The target is a thioredoxin family protein from a Bacillota bacterium.

Target sequence: MEVLDISMYSFKEKILRSKGLVILSLYAKWYKPSKEQIDILKEISKEFDSISIYKIDYNSSKEIKDVLEIVSIPTLIFFKNGKEEFRITGSQTKKQIKLIISALKD

Starting binder sequence: GKRLKRRLKRIFLFAFRLYRKADRLLRRRKRKLKRIKENGRGNDKGKKKKAKKKVSRARKKFDAIEEAFKSIWDAYLAQ

A model of the two together, with the target as the first chain:
Amino acid sequence: MEVLDISMYSFKEKILRSKGLVILSLYAKWYKPSKEQIDILKEISKEFDSISIYKIDYNSSKEIKDVLEIVSIPTLIFFKNGKEEFRITGSQTKKQIKLIISALKD
Amino acid sequence: GKRLKRRLKRIFLFAFRLYRKADRLLRRRKRKLKRIKENGRGNDKGKKKKAKKKVSRARKKFDAIEEAFKSIWDAYLAQ
Repeated sequence: MEVLDISMYSFKEKILRSKGLVILSLYAKWYKPSKEQIDILKEISKEFDSISIYKIDYNSSKEIKDVLEIVSIPTLIFFKNGKEEFRITGSQTKKQIKLIISALKD
Repeated sequence: GKRLKRRLKRIFLFAFRLYRKADRLLRRRKRKLKRIKENGRGNDKGKKKKAKKKVSRARKKFDAIEEAFKSIWDAYLAQ
């Protein structure tokens, strides 16, 4: 599975109405650490069949920043059954992300 | 060893819950302050001052918990 771009329009359908664990990555095209974060998430998506992973461009709209209450990038937001369960700013390693997934699936 | 890793995992899960709670509190307090600033009826300086204090206290708590959480996280993963 690939890490797919989404918009605020598809956010409701792809994340809020999803059943299961979803990871949303906030990135910017000009900011290398946020793009590197996406590369790590691509590896994770290959290892977990039941997790949907999306990315959204931080600069795509002011609405994105306000609705998601984003203050910095990279940011990872974890949703379970449409409800935000965890978020963290800054670059995370693959091991860190997998530990969070494990903690949220229990 | 194995006993240490299990102990650190339990500590991590506890810190994980605290971090989530502190984040939710901070964001809730920020939303309340934003509403007070946007509401014309909320021009009460006392109400605004109290809301700002609540955000400040929640931020201090969050920053301390975040630091501890990341340290525990690193310790667990080093096992």

All structures and outcomes here are computed rather than measured, with each edit judged by comparing predicted interfaces.

## Trial 1

Changing binder Phe16 to Val is computed to be strongly unfavorable relative to the parent, the best design so far. From the binder's first helix, Phe16 lies against the target's strand residue Phe86 and helical residues Ile100, Ala103 and Leu104. The variant has no reliable predicted pose, probably because valine is too short to span this hydrophobic patch.

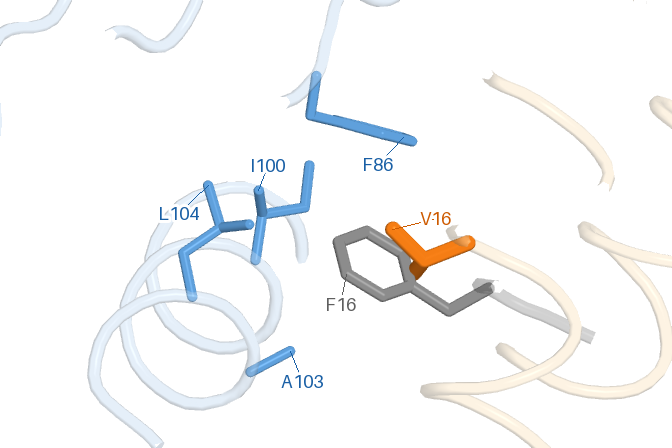
Phe16 to Val, with the old side chain gray, the new one orange, and target Phe86, Ile100, Ala103 and Leu104 blue. In every panel, a dashed line is a polar contact in that particular model; a bond that most other predictions lack is treated as absent in the text.

## Trial 2

With Arg27 to Leu, further along the first helix, predicted affinity is far lower. The arginine forms salt bridges with target Glu69 and Glu84 and rests against target Arg87 despite their like charge. With leucine the binder cannot be placed confidently, which suggests that pairing with the acids outweighs any repulsion.

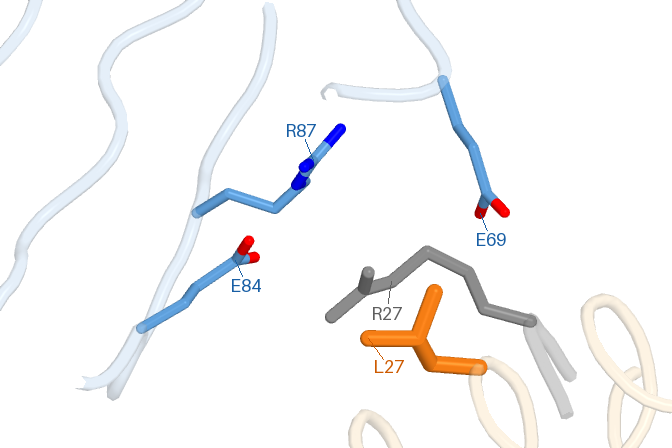
Arg27 to Leu, with target Glu69, Glu84 and Arg87.

## Trial 3

Phe16 to Tyr also gives a much lower predicted affinity. The ring that meets target Phe86, Ile100, Ala103 and Leu104 is kept, yet no dependable complex emerges. The added hydroxyl may be too bulky or too polar for the patch, so an aromatic ring alone is not enough.

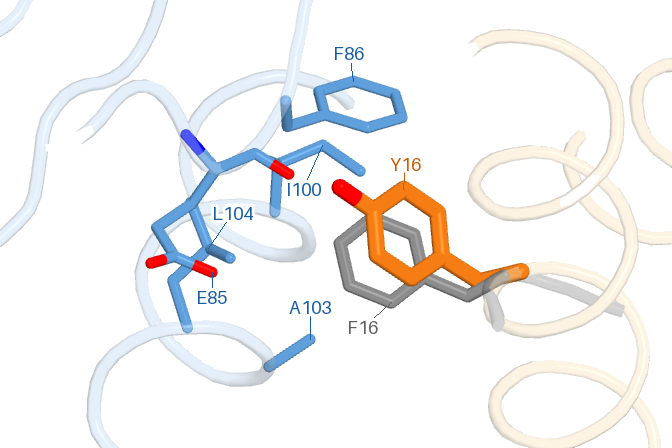
Phe16 to Tyr, laid onto the parent's pose, with target Glu85, Phe86, Ile100, Ala103 and Leu104.

## Trial 4

In the binder's second helix, Leu77 to Tyr is computed to be very unfavorable. Leucine nestles against Lys95, Gln96 and Leu99 on the target's helix, whereas the tyrosine variant has no convincing pose. A long, rigid ring with a polar tip plausibly fits this surface less well than a compact aliphatic group.

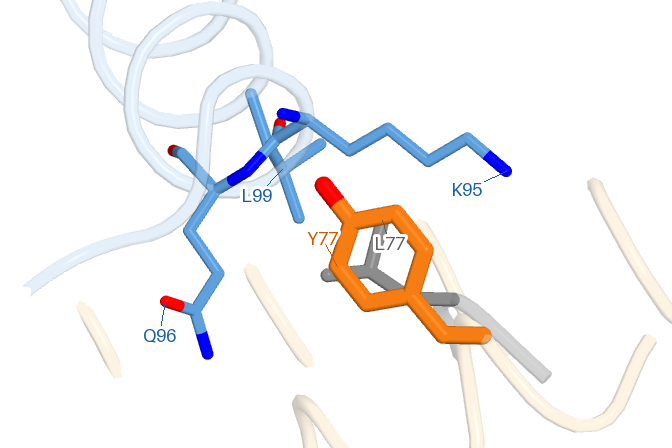
Leu77 to Tyr, with target Lys95, Gln96 and Leu99.

## Trial 5

Predicted affinity falls sharply with Arg20 to Tyr in the first helix. Arg20 forms a salt bridge with target Glu85, hydrogen bonds to its backbone and leans on target Phe86. The variant's placement is uncertain. Tyrosine could offer packing, but it lacks the charge and flexible reach that probably secure this part of the strand.

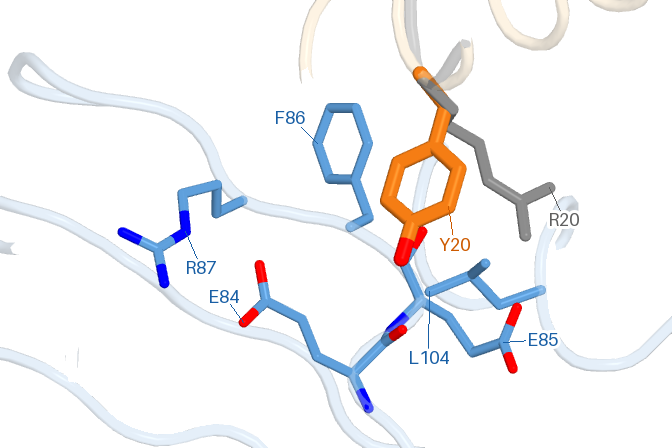
Arg20 to Tyr, laid onto the parent's pose, with target Glu84, Glu85, Phe86, Arg87 and Leu104.

## Trial 6

Arg24 to Met leaves predicted affinity about the same, and the parent stays. This first-helix arginine only grazes target Glu85, and methionine makes no lasting contact. Binder Asp23 is no longer close to the like charge of target Glu84, while binder Phe69 loses its packing on target Phe86. Unlike Arg20, Arg24 appears to be peripheral.

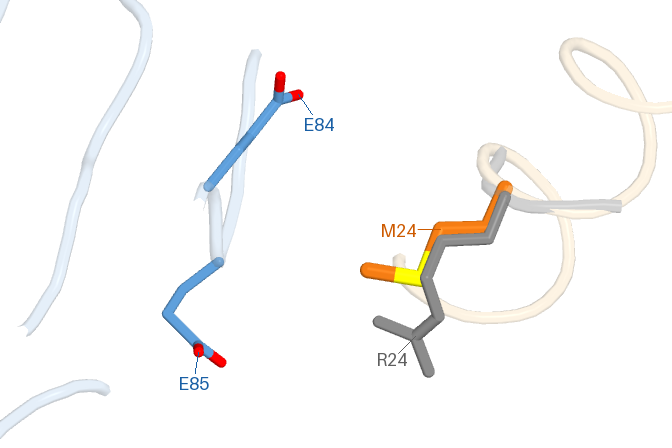
Arg24 to Met, with target Glu84 and Glu85.

## Trial 7

The edit Leu77 to Glu is computed to be strongly unfavorable. Glutamate still touches target Lys95 and adds a hydrogen bond to target Thr93, but gives up leucine's packing on Gln96 and Leu99. Binder Phe16 also loses target Ile100, and binder Trp73 loses target Gln92. The polar gain seems a poor exchange for snug nonpolar contact.

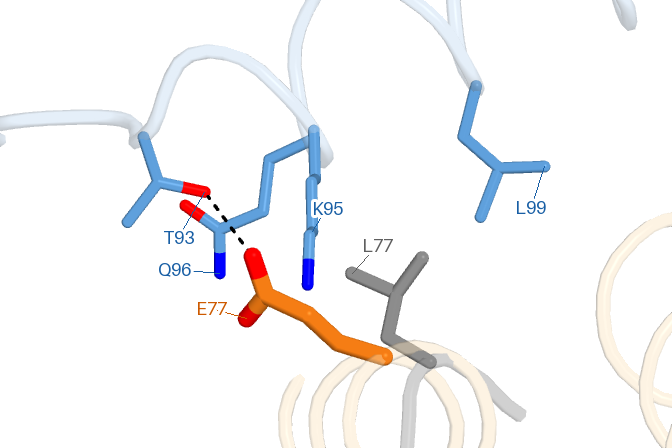
Leu77 to Glu, with target Thr93, Lys95, Gln96 and Leu99.

## Trial 8

For Phe16 to Ile, predicted affinity is again far lower. Isoleucine is hydrophobic and larger than valine, but no trustworthy pose replaces the one in which phenylalanine covers target Phe86, Ile100, Ala103 and Leu104. Taken together, the substitutions suggest that this patch needs both the flat reach of a ring and a nonpolar tip.

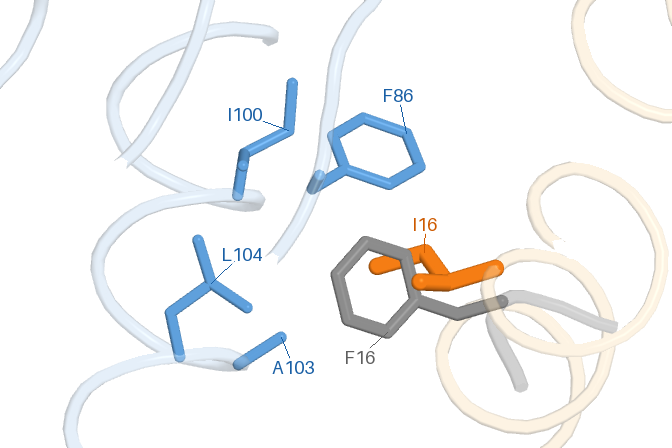
Phe16 to Ile, with target Phe86, Ile100, Ala103 and Leu104.

## Trial 9

Asp23 to His, in the first helix, is computed to be favorable, and this design becomes the parent. Aspartate sits close to the like charge of target Glu84, while histidine packs against target Arg87. The gain may come from removing the repulsion, from laying a largely neutral ring against the arginine, or from both.

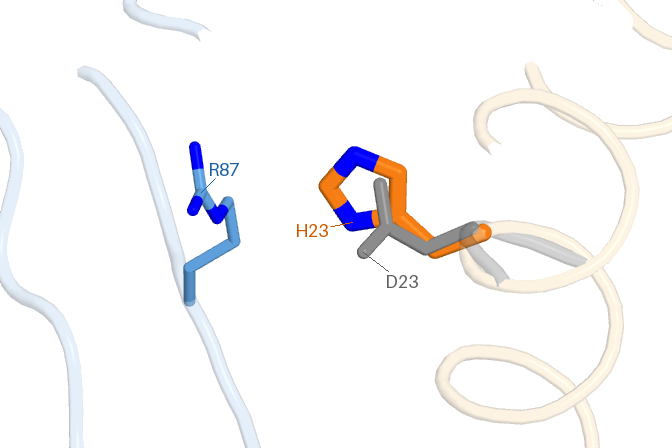
Asp23 to His, with target Arg87.

## Trial 10

On the parent carrying His23, Leu77 to Glu makes predicted affinity much lower. Glutamate hydrogen bonds to target Thr93 and Gln96, but leucine's packing on Lys95, Gln96 and Leu99 is gone. Binder Tyr19 also loses a hydrogen bond to the backbone of target Arg87. In both backgrounds, polar bonds appear unable to replace the leucine's fit.

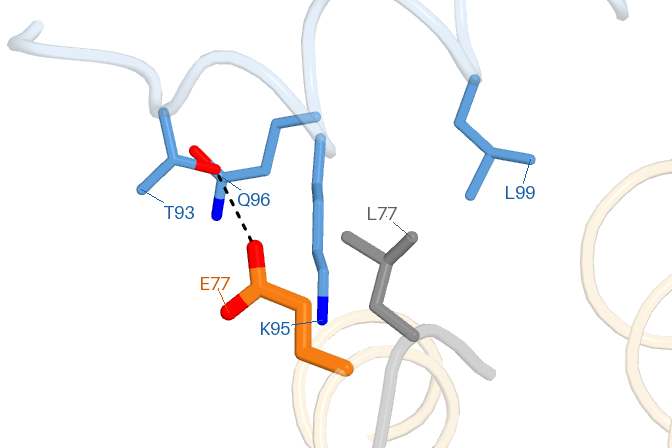
Leu77 to Glu in the His23 background, with target Thr93, Lys95, Gln96 and Leu99.

## Trial 11

His23 to Asn is computed to be unfavorable, so histidine stays. The smaller amide only brushes target Arg87, where the ring packs against it, although binder Tyr19 gains contact with target Ile88. Since asparagine is uncharged too, the result hints that contact with Arg87 matters beyond simply removing the acid.

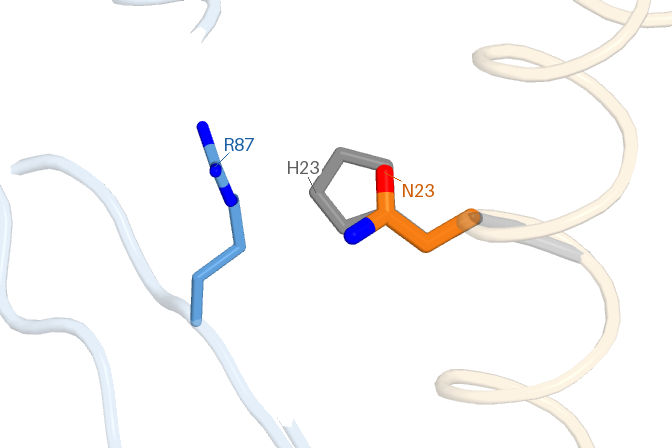
His23 to Asn, with target Arg87.

## Trial 12

Predicted affinity is higher with Trp73 to Met in the second helix, and the edit is carried forward alongside His23. Tryptophan touches target Ile88, Gln92, Gln96 and Ile100. Methionine keeps Gln96 and Ile100 and adds Leu99, concentrating on the target's helix.

The neighbors adjust as well. Binder Lys70 now packs against target Ile88 and hydrogen bonds to the backbone of target Thr89, and binder Phe12 reaches target Ala103, though binder Phe16 loses Ile100. A slim, flexible side chain may let the binder settle in a way the bulky indole does not.

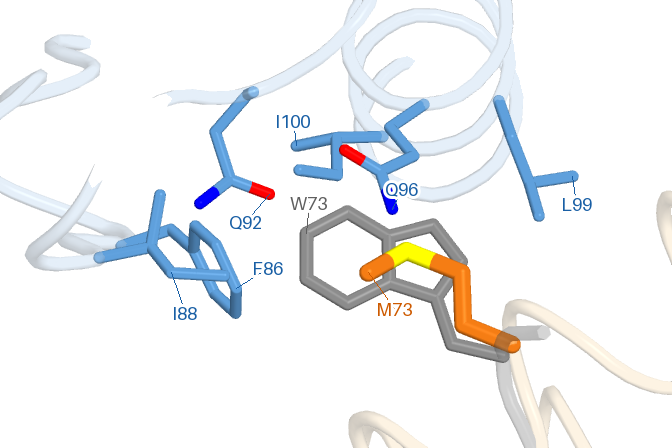
Trp73 to Met, with target Phe86, Ile88, Gln92, Gln96, Leu99 and Ile100.

## Trial 13

Phe12 to Val, in the first helix, lowers predicted affinity. Phenylalanine spans target Leu99 and Ala103, a helical turn apart, while valine reaches only Leu99. The smaller side chain presumably leaves part of this nonpolar face uncovered.

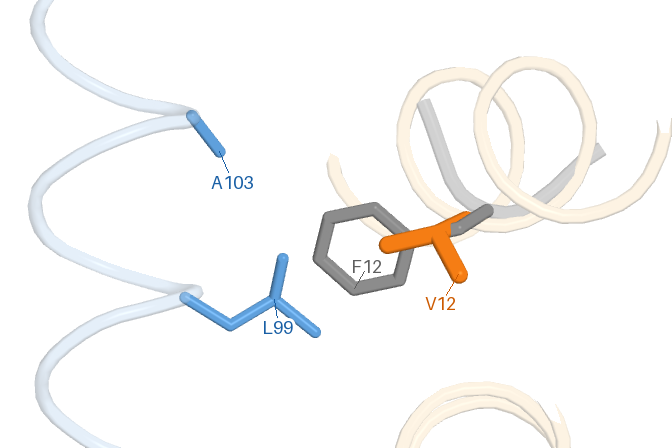
Phe12 to Val, with target Leu99 and Ala103.

## Trial 14

Lys61 to Arg is computed to be roughly neutral and is not kept. This second-helix position has no persistent contact with the target as either residue, and the positive charge is preserved.

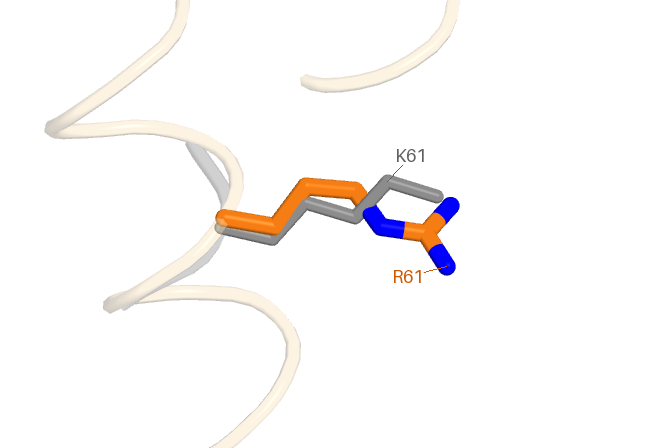
Lys61 to Arg, with no target residue near enough to draw.

## Trial 15

With Arg35 to Glu in the first helix, predicted affinity is essentially unchanged, and the parent stands. Neither side chain engages the target steadily, which probably explains why even a charge reversal is tolerated.

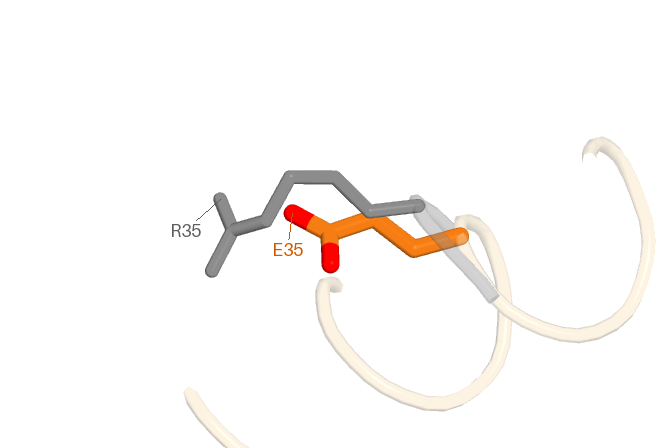
Arg35 to Glu, with no target residue close enough to show.

## Trial 16

Arg57 to Lys makes no clear difference to predicted affinity and is not adopted. The edit exchanges one basic side chain for another on the second helix, and neither holds a contact with the target.

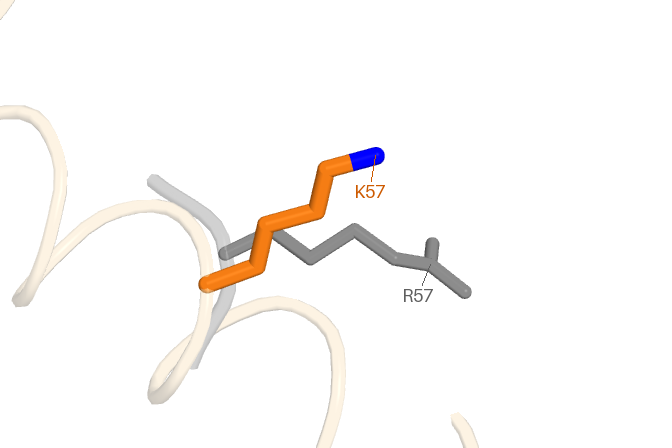
Arg57 to Lys, with no target residue within drawing range.

## Trial 17

Phe12 to Thr is computed to be highly unfavorable. Like valine, threonine keeps target Leu99 and loses Ala103. Elsewhere, binder Lys9 gains a salt bridge with target Asp106, binder Phe16 regains target Ile100, and binder Tyr19 packs against target Arg87, but binder Arg20 loses its hydrogen bond to the backbone of target Glu85.

Threonine and valine are similar in size, so the larger penalty may reflect a hydroxyl placed against a nonpolar surface, or the disturbance at Arg20. The new contacts do not make up for it.

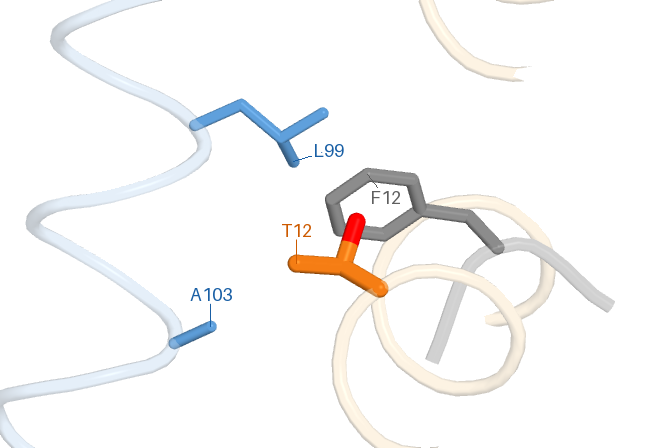
Phe12 to Thr, with target Leu99 and Ala103.

## Trial 18

On the parent carrying Met73, His23 to Asn leaves predicted affinity about level, and histidine is retained. This time asparagine does pack against target Arg87, as histidine does. Binder Tyr19 and Phe69 gain contact with target Ile88, while Tyr19 loses its hydrogen bond to the Arg87 backbone. Set beside trial 11, this suggests that contact with Arg87 counts for more than the ring itself, and that the surrounding pose decides whether asparagine can make it.

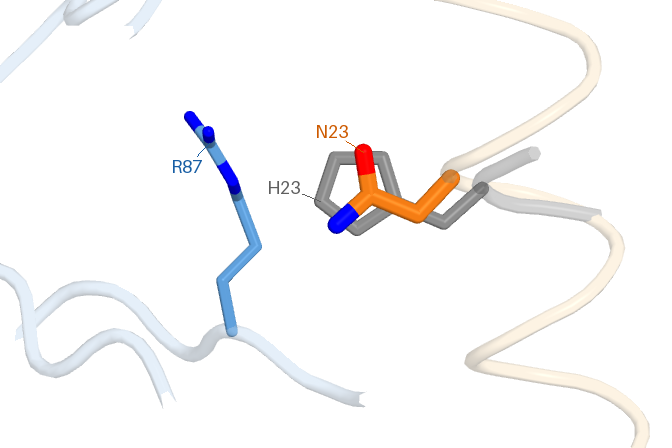
His23 to Asn in the Met73 background, with target Arg87.

## What the target wants

The best design overall comes from trial 12. It carries Asp23 to His and Trp73 to Met, has a confidently modelled interface, and is far higher in predicted affinity than the start.

Final binder sequence: GKRLKRRLKRIFLFAFRLYRKAHRLLRRRKRKLKRIKENGRGNDKGKKKKAKKKVSRARKKFDAIEEAFKSIMDAYLAQ

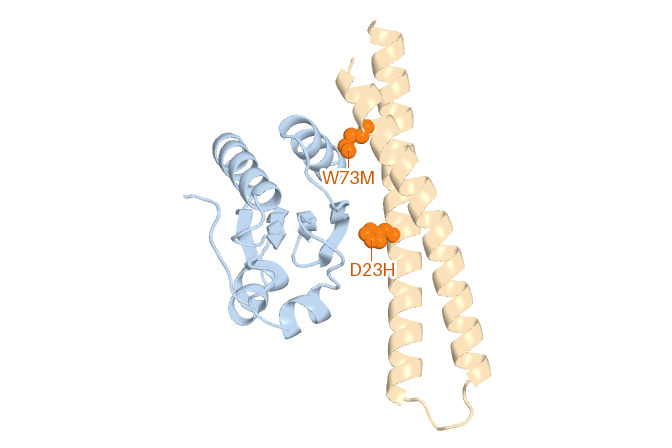
The final complex, with the target pale blue, the binder pale orange, and the changed side chains His23 and Met73 as orange spheres.

The predictions favor well-fitted nonpolar side chains over the target's helix and the adjacent Phe86. Binder position 16 wants phenylalanine against target Phe86, Ala103 and Leu104, and position 12 does best with phenylalanine across target Leu99 and Ala103. On the second helix, methionine is preferred to tryptophan at 73, against target Gln96, Leu99 and Ile100, and leucine suits 77, against target Lys95, Gln96 and Leu99.

Along the target's strand and the nearby loop, the predictions favor arginine at binder position 20 for target Glu85, and at 27 for target Glu69 and Glu84. Position 23 does best with an uncharged side chain that packs against target Arg87, which histidine does more consistently than asparagine. Binder Leu13, Tyr19, Arg31, Phe69, Lys70, Asp74 and Tyr76 also make contacts, but none is tested by an edit. Positions 24, 35, 57 and 61 tolerate the changes tried.

By these predictions, the things to avoid are shrinking either Phe12 or Phe16, adding a hydroxyl at 16, putting tyrosine or glutamate at 77, removing the charge at 20 or 27, and placing an acid at 23 beside target Glu84. A new hydrogen bond or salt bridge is not expected to repay the loss of good hydrophobic packing here.